Scientist: The target is translation initiation factor IF-1 from Mycoplasmopsis synoviae: MAKDAIKLRAKVLEAYSMDDYLVELENKQQIKAKISGKMRVNRIRILPGDLVDVELSSYDLTKGRITYRHK

The starting nanobody, numbered sequentially along its chain, is: EVQLVESGGGLVQPGGSLRLSCAASGFTSDYYWDSWVRQAPGKGLEWVATIMSGDGKIYYVDSVKGRFTISRDNAKKSLYLQMNSLRAEDTAVYYCARYDSSYDRRTKRPLAKHRGQGTLVTVSS

The predicted pose of the binder on its target:
Amino acid sequence: MAKDAIKLRAKVLEAYSMDDYLVELENKQQIKAKISGKMRVNRIRILPGDLVDVELSSYDLTKGRITYRHK
Amino acid sequence: EVQLVESGGGLVQPGGSLRLSCAASGFTSDYYWDSWVRQAPGKGLEWVATIMSGDGKIYYVDSVKGRFTISRDNAKKSLYLQMNSLRAEDTAVYYCARYDSSYDRRTKRPLAKHRGQGTLVTVSS
Repeated sequence: MAKDAIKLRAKVLEAYSMDDYLVELENKQQIKAKISGKMRVNRIRILPGDLVDVELSSYDLTKGRITYRHK
Repeated sequence: EVQLVESGGGLVQPGGSLRLSCAASGFTSDYYWDSWVRQAPGKGLEWVATIMSGDGKIYYVDSVKGRFTISRDNAKKSLYLQMNSLRAEDTAVYYCARYDSSYDRRTKRPLAKHRGQGTLVTVSS
């Protein structure tokens, strides 16, 4: 599961909640993504404008998970 | 009406090759990604490969890296999967899928998912 995930680069556009964000992929598609459990435990803060890695679920490619914040 | 139609499946011996095709019609978005997914007998869907619109970045599941090649011909509106060095565990119904449009925050419309009816690949001695 984790080692087979699609990893995409995205820019955070908006926070819907503490966990849910709107992100824009490099191909300009916008998707919803949730912060990963690891980032939540590590208290990583996500702000509009941040560059992030987003993994798509292999069970449902429409669901994105933010797994890393770039500086 | 949008449509995805897979073809090219068949019976092949281990080590053999097949090329799958997927014809897309009726789609109007320039922003999408296309994927191949497969379902082996008695198992759930497994993601195989993806190609993004625009930059054309390509991703594979580890089990097919080096053996399968996804490609797209935009003029023919077709998606392809070249499958080489086939193994028995590659036996599955293969579906092409398109994930188009963007999440619309105003209407809350989800990302659209479209999938064809599939084409059967059987790898057997």

All structures and outcomes here are computed, not measured.

What do the binder replacements p.Trp33Met, p.Gly54Gln and p.Pro110Ala do together?

Colleague: The modelled interaction gets stronger, and this becomes the incumbent, the best design so far. In CDR1, Met33 keeps tryptophan's contacts with target Gln29, Leu56 and Leu61 but loses Leu25 and Ile31. In CDR2, Gln54 reaches target Asn27, which glycine does not. CDR3 position 110 has no steady contact either way. No single replacement can take the credit.

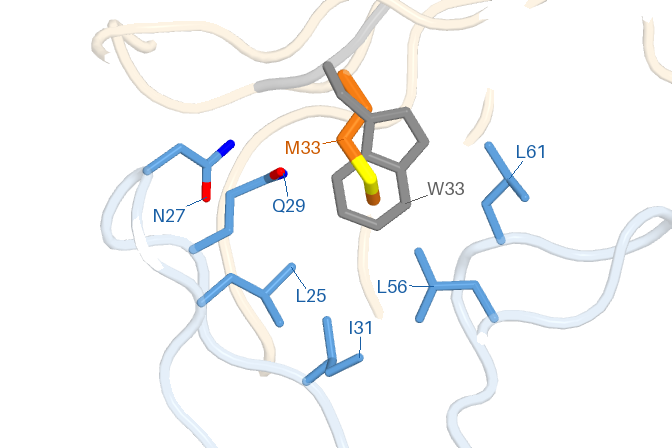
Binder p.Trp33Met near target Gln29, Leu56 and Leu61, with the old side chain gray, the new one orange and target residues blue. Only one of the repeated predictions is pictured each time, with dashes for its possible hydrogen bonds; the discussion ignores those that don't recur across predictions.

Scientist: Building on that, what about p.Tyr103Gln in CDR3?

Colleague: The predicted effect is strongly negative. Tyr103 rests against target Tyr16 and Leu22, and with glutamine the binder cannot be placed reliably. That patch may need a broad aromatic surface.

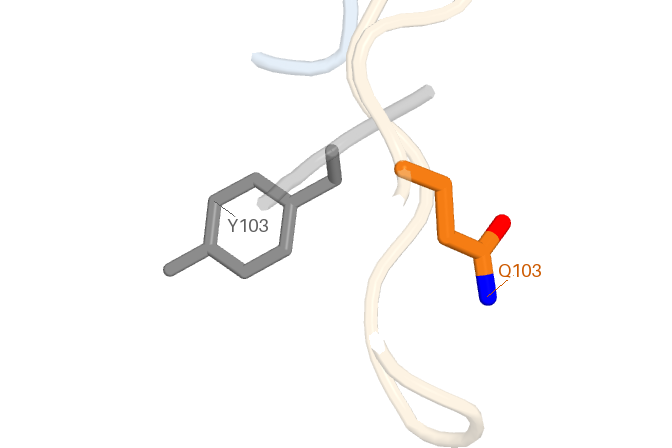
Binder p.Tyr103Gln, with the old binder laid onto the new pose.

Scientist: And p.Ser102Asn, p.Tyr103Asn and p.Arg105Met, all in CDR3?

Colleague: They come out far behind in the prediction, with no dependable binding arrangement. Ser102 only grazes target Gln30, but the set also removes the Tyr103 ring and Arg105's salt bridge to target Glu14. Either loss could matter.

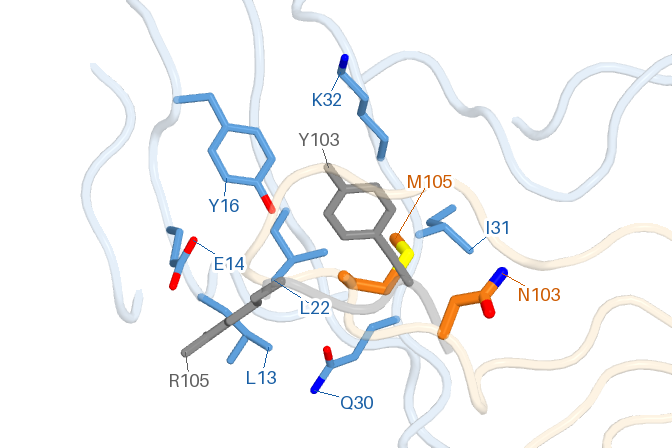
Binder p.Arg105Met and p.Tyr103Asn with target Glu14, Tyr16 and Leu22.

Scientist: How do p.Tyr31Glu, p.Tyr32Thr and p.Ser102Tyr fare?

Colleague: They are predicted to destabilize the complex greatly. In the incumbent's CDR1, Tyr31 lies against target Lys28, and Tyr32 makes a backbone hydrogen bond to target Asn27. Removing both rings may unsettle the loop, but the new geometry is too uncertain to assign blame.

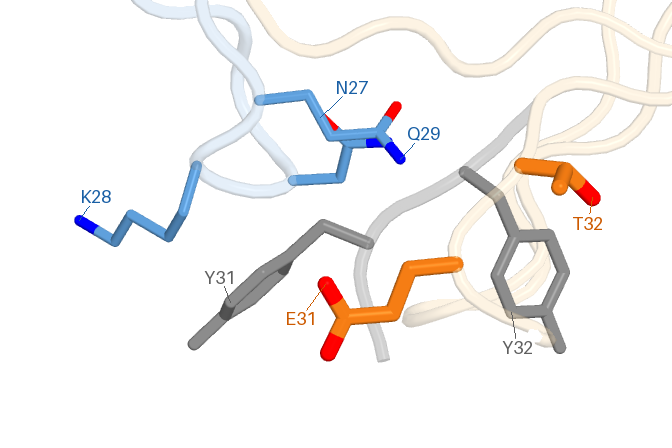
Binder p.Tyr31Glu and p.Tyr32Thr with target Asn27, Lys28 and Gln29.

Scientist: What happens with p.Met33Arg?

Colleague: The modelled interaction gets weaker. Arginine still touches target Leu56 and makes hydrogen bonds to target Gln29 and the Leu61 backbone where methionine simply packs. Those bonds may not repay the cost of placing a charge among leucines.

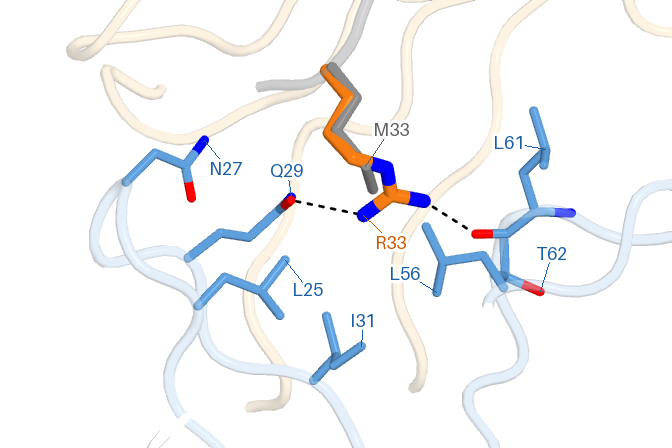
Binder p.Met33Arg with target Gln29, Leu56 and Leu61.

Scientist: What about p.Tyr31Thr?

Colleague: It is predicted to be deleterious. Threonine keeps the contact with target Lys28 and adds Gln29, while binder Lys65 comes near target Lys3. That repulsion could contribute, but binder Arg109 also gains a salt bridge to target Glu14, so the cause is unclear.

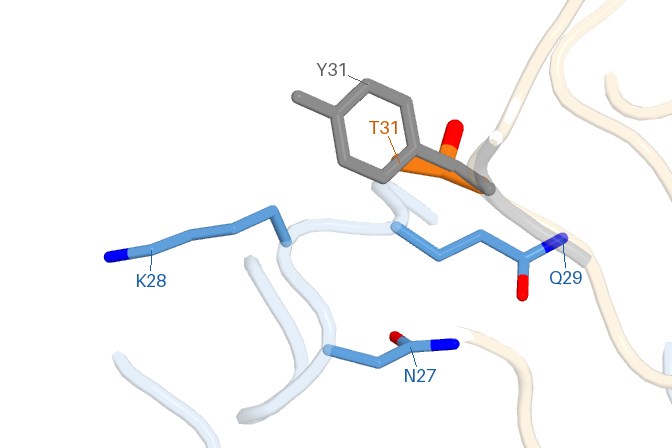
Binder p.Tyr31Thr with target Asn27, Lys28 and Gln29.

Scientist: And p.Tyr31Asn?

Colleague: It comes out behind in the prediction. Asparagine trades packing against target Lys28 for a backbone hydrogen bond to Gln29, and binder Met33 leaves target Gln29 and Leu61. The lost packing may outweigh the bond.

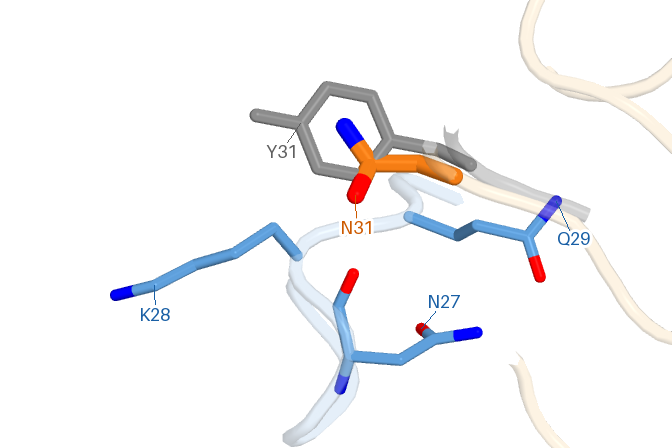
Binder p.Tyr31Asn with target Asn27, Lys28 and Gln29.

Scientist: What does p.Ser35Val do in CDR1?

Colleague: The predicted effect is negative. Valine meets target Leu61, which serine hardly reaches, but binder Trp47 loses target Ser58 and binder Leu111 loses target Thr62. The extra bulk may shift neighbouring contacts.

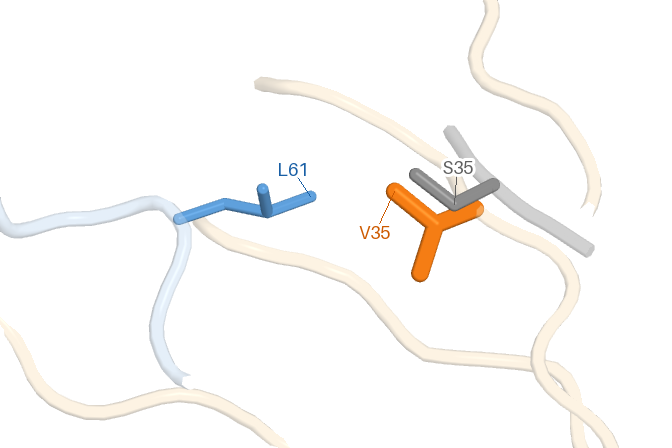
Binder p.Ser35Val with target Leu61.

Scientist: Suppose a step combines p.Thr50Phe, p.Met52Gln and p.Tyr103Met?

Colleague: The modelled interaction gets much weaker, leaving no trustworthy pose. In the incumbent's CDR2, Thr50 touches target Ile6 and Met52 skims target Leu8 and Leu25. Added bulk and polarity may fit poorly there, though losing the Tyr103 ring could suffice.

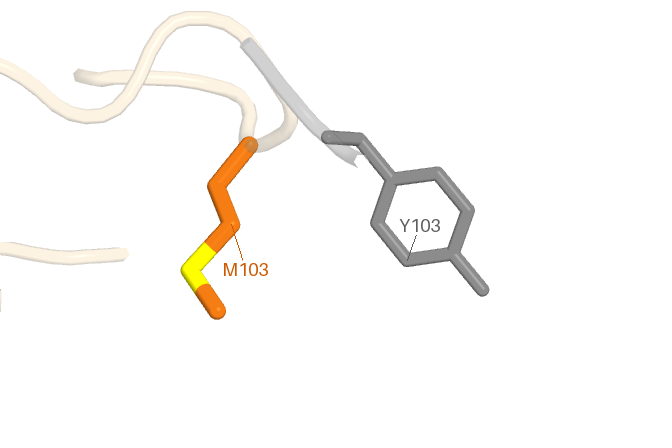
Binder p.Tyr103Met, with the old binder superimposed on the new pose.

Scientist: What about p.Lys113Glu in CDR3?

Colleague: It is predicted to stabilize the complex and joins the incumbent. Lysine brushes target Tyr59, whereas glutamate brushes target Thr62. Elsewhere, binder Trp47 gains target Leu61 and binder Asp55 gains target Asn27, while binder Met33 loses target Gln29 and Leu61. With no new salt bridge, the benefit may be indirect.

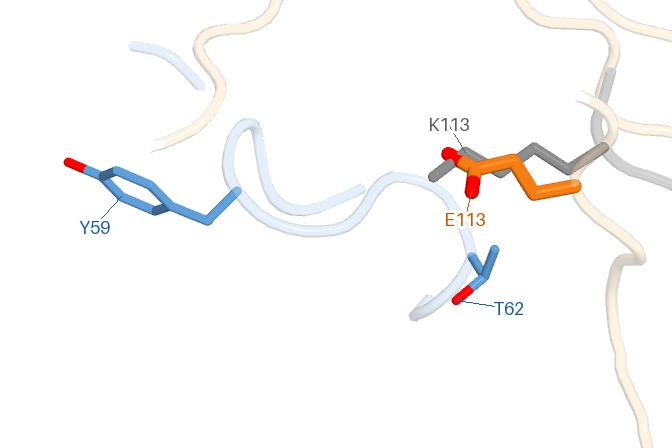
Binder p.Lys113Glu with target Tyr59 and Thr62.

Scientist: With Glu113 in place, how does p.Tyr31Asn fare?

Colleague: It is predicted to be deleterious. Both side chains touch target Lys28 and Gln29. However, binder Met52 and Asp55 lose their packing against target Asn27, and binder Ser53 loses its backbone bond there, which may outweigh gains elsewhere.

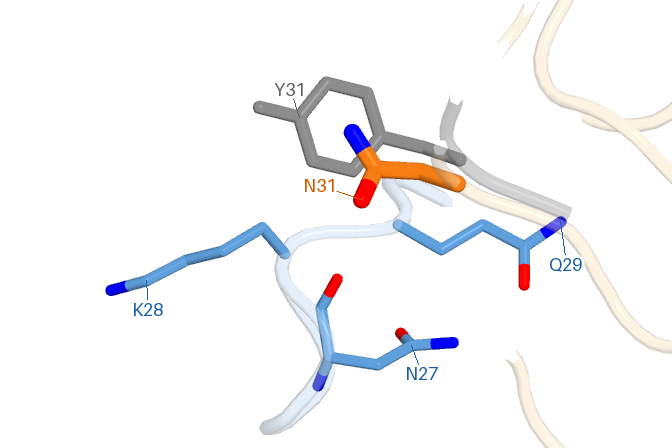
Binder p.Tyr31Asn beside target Asn27, Lys28 and Gln29.

Scientist: And p.Ser101Asn in CDR3?

Colleague: It is predicted to be neutral, so the incumbent keeps serine. Either small polar side chain hydrogen-bonds to the backbone of target Gln30, which probably explains the tolerance.

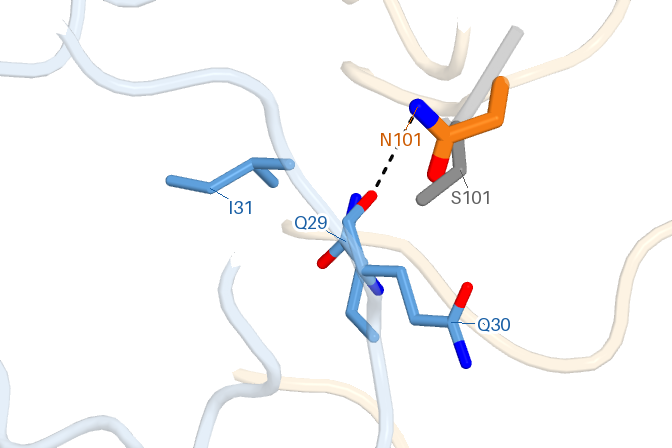
Binder p.Ser101Asn with target Gln29, Gln30 and Ile31.

Scientist: What does p.Ser53Glu do in CDR2?

Colleague: It is predicted to destabilize the complex severely. Ser53 hydrogen-bonds to target Asn27 through both backbone and side chain, while the glutamate variant finds no convincing placement. Glutamate may be too long, and target Glu26 could repel it.

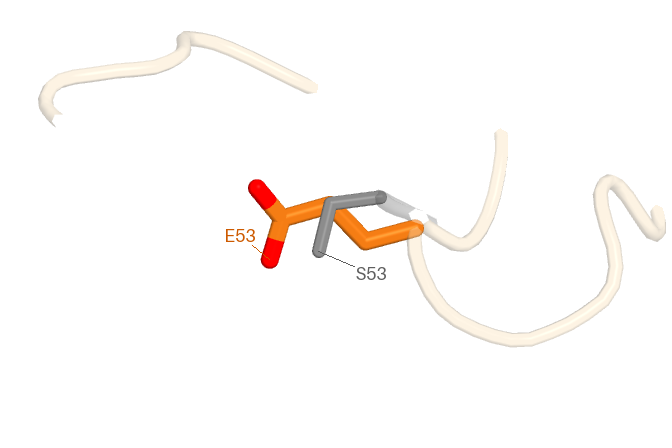
Binder p.Ser53Glu, with the old binder overlaid on the new pose.

Scientist: How about p.Tyr31Thr on the current incumbent?

Colleague: It comes out ahead in the prediction and is carried forward. Threonine preserves contact with target Lys28 and Gln29, while binder Met52, Gln54 and Lys108 gain contacts with target Leu8, Asn27 and Tyr16, respectively. The earlier, unfavorable version differs only at binder position 113, so this replacement's value appears to depend on its background.

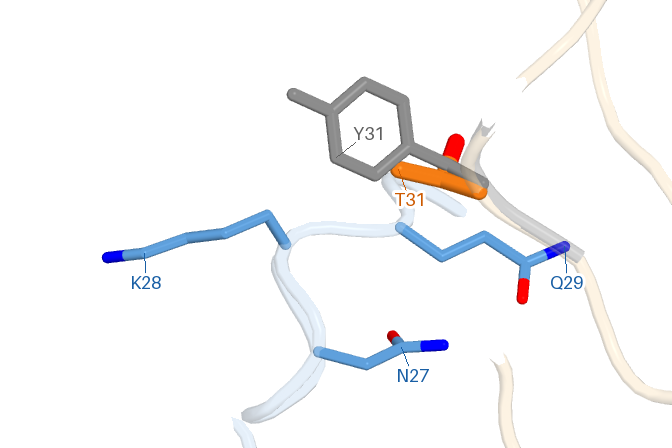
Binder p.Tyr31Thr beside target Asn27, Lys28 and Gln29.

Scientist: What follows from p.Met33Leu, p.Lys57Asn and p.Asp100Asn?

Colleague: The predicted effect is strongly negative, and the pose is unresolved. In the incumbent, Met33 touches target Leu56, Lys57 in CDR2 forms a salt bridge with target Glu26, and Asp100 in CDR3 grazes target Gln29. Losing the bridge is a plausible cause, but this step does not isolate it.

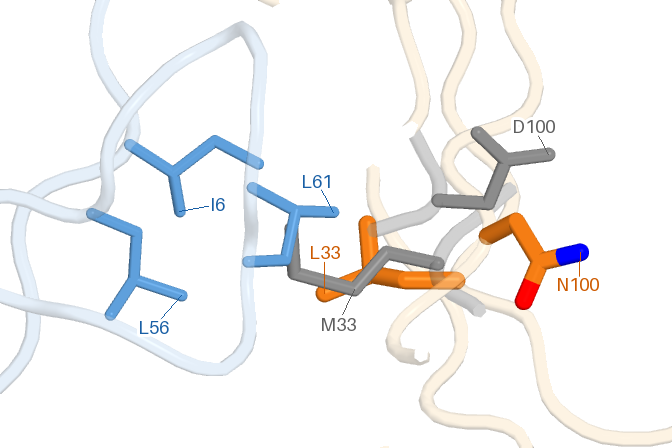
Binder p.Met33Leu and p.Asp100Asn with target Ile6, Leu56 and Leu61, the old binder laid onto the new pose.

Scientist: And p.Ser35Trp?

Colleague: It falls far behind in the prediction, without a reliable docking geometry. Serine only just reaches target Leu61. Together with the valine result, this suggests little room for a larger side chain.

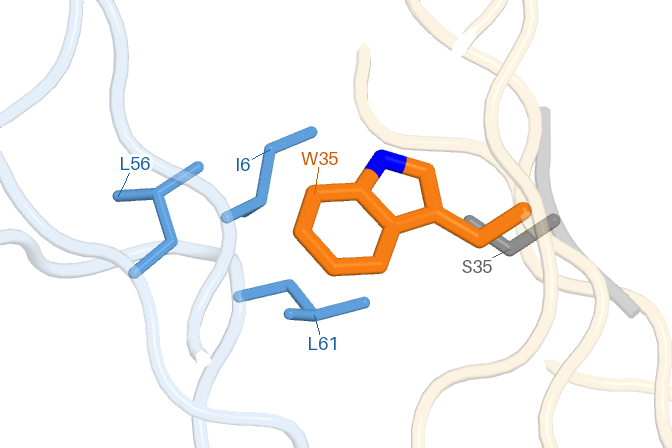
Binder p.Ser35Trp with target Ile6, Leu56 and Leu61.

Scientist: What about p.Ser53Asn, p.Asp55Arg and p.Ser101Thr?

Colleague: They are predicted to be highly deleterious, and no clear pose emerges. Arginine could in principle relieve repulsion between binder Asp55 and target Glu26, but the step also alters the serines bonded to target Asn27 and Gln30. Their effects cannot be separated.

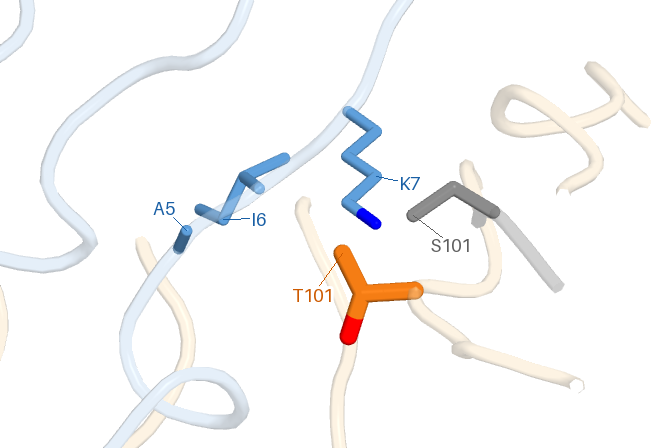
Binder p.Ser101Thr with target Ala5, Ile6 and Lys7, the old binder laid onto the new pose.

Scientist: How do p.Asp55Thr, p.Lys108Arg and p.Arg109Gln fare?

Colleague: The modelled interaction gets much weaker. Thr55 touches target Glu26 and Asn27 without aspartate's like charge. In CDR3, Arg108 keeps target Tyr16 and adds a salt bridge to target Glu14. Gln109 retains packing against target Leu22, Gln30 and Ile31, but exchanges arginine's backbone-to-backbone bond with target Lys32 for side-chain bonds to the target backbone. Binder Met52 loses target Leu8. These mixed changes do not explain so large a drop.

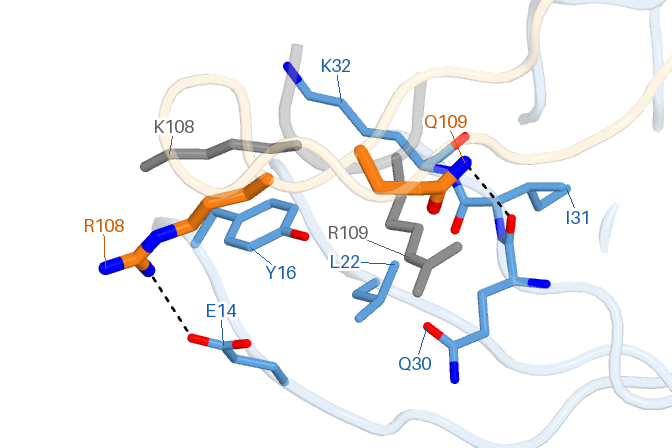
Binder p.Arg109Gln and p.Lys108Arg with target Glu14, Tyr16, Gln30 and Lys32.

Scientist: And p.Tyr59Ile in the binder's CDR2?

Colleague: It is predicted to destabilize the complex. Tyrosine covers target Ile6 and Leu8, which isoleucine scarcely reaches, and binder Thr50 and Met52 also lose that strand. Reach and shape seem to matter beyond hydrophobicity alone.

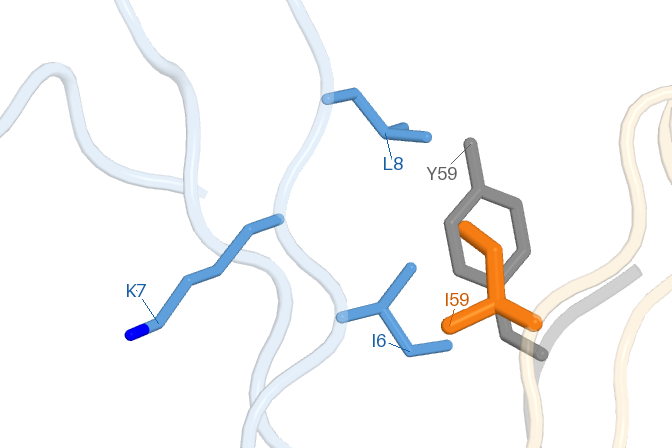
Binder p.Tyr59Ile with target Ile6, Lys7 and Leu8.

Scientist: Which design is best overall?

Colleague: The incumbent carrying p.Tyr31Thr, p.Trp33Met, p.Gly54Gln, p.Pro110Ala and p.Lys113Glu comes out far ahead of the start in the prediction, with a confidently modelled interface. Its sequence is: EVQLVESGGGLVQPGGSLRLSCAASGFTSDTYMDSWVRQAPGKGLEWVATIMSQDGKIYYVDSVKGRFTISRDNAKKSLYLQMNSLRAEDTAVYYCARYDSSYDRRTKRALAEHRGQGTLVTVSS

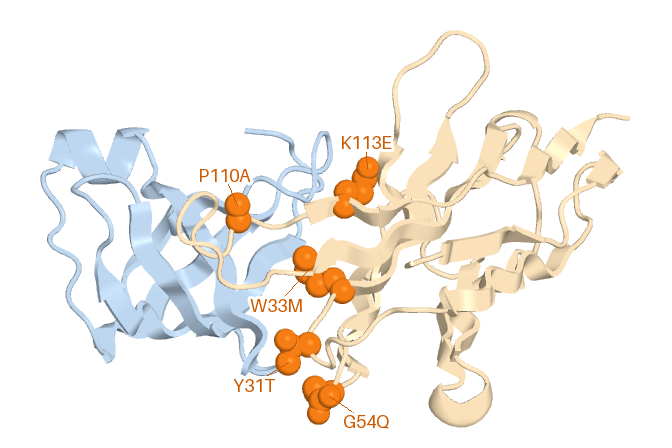
The whole final complex, with the target pale blue, the binder pale orange and side chains that differ from the start as orange spheres.

Scientist: What does this target want from a binder?

Colleague: The predictions favor nonpolar packing bordered by hydrogen bonds. Binder Tyr59, helped by Thr50 and Met52, covers target Ile6 and Leu8. Binder Met33 meets target Leu56, and the rings of binder Trp47 and Tyr99 meet target Leu61.

Among polar contacts, the favored design keeps a small Ser53 at target Asn27, a positive Lys57 at target Glu26, and a hydrogen-bond donor at binder position 101, where serine or asparagine serves. Binder Lys108 and Arg109 lie along target Tyr16 and Gln30 to Lys32. Glutamate is preferred to lysine at binder position 113, and threonine at 31 helps only in its presence.

In the binder, the predictions argue against bulk at 35, arginine at 33, glutamate at 53, asparagine at 31 and isoleucine at 59. They also favor keeping Tyr103, although its replacements all come on an earlier incumbent and it is not among the final design's main contacts.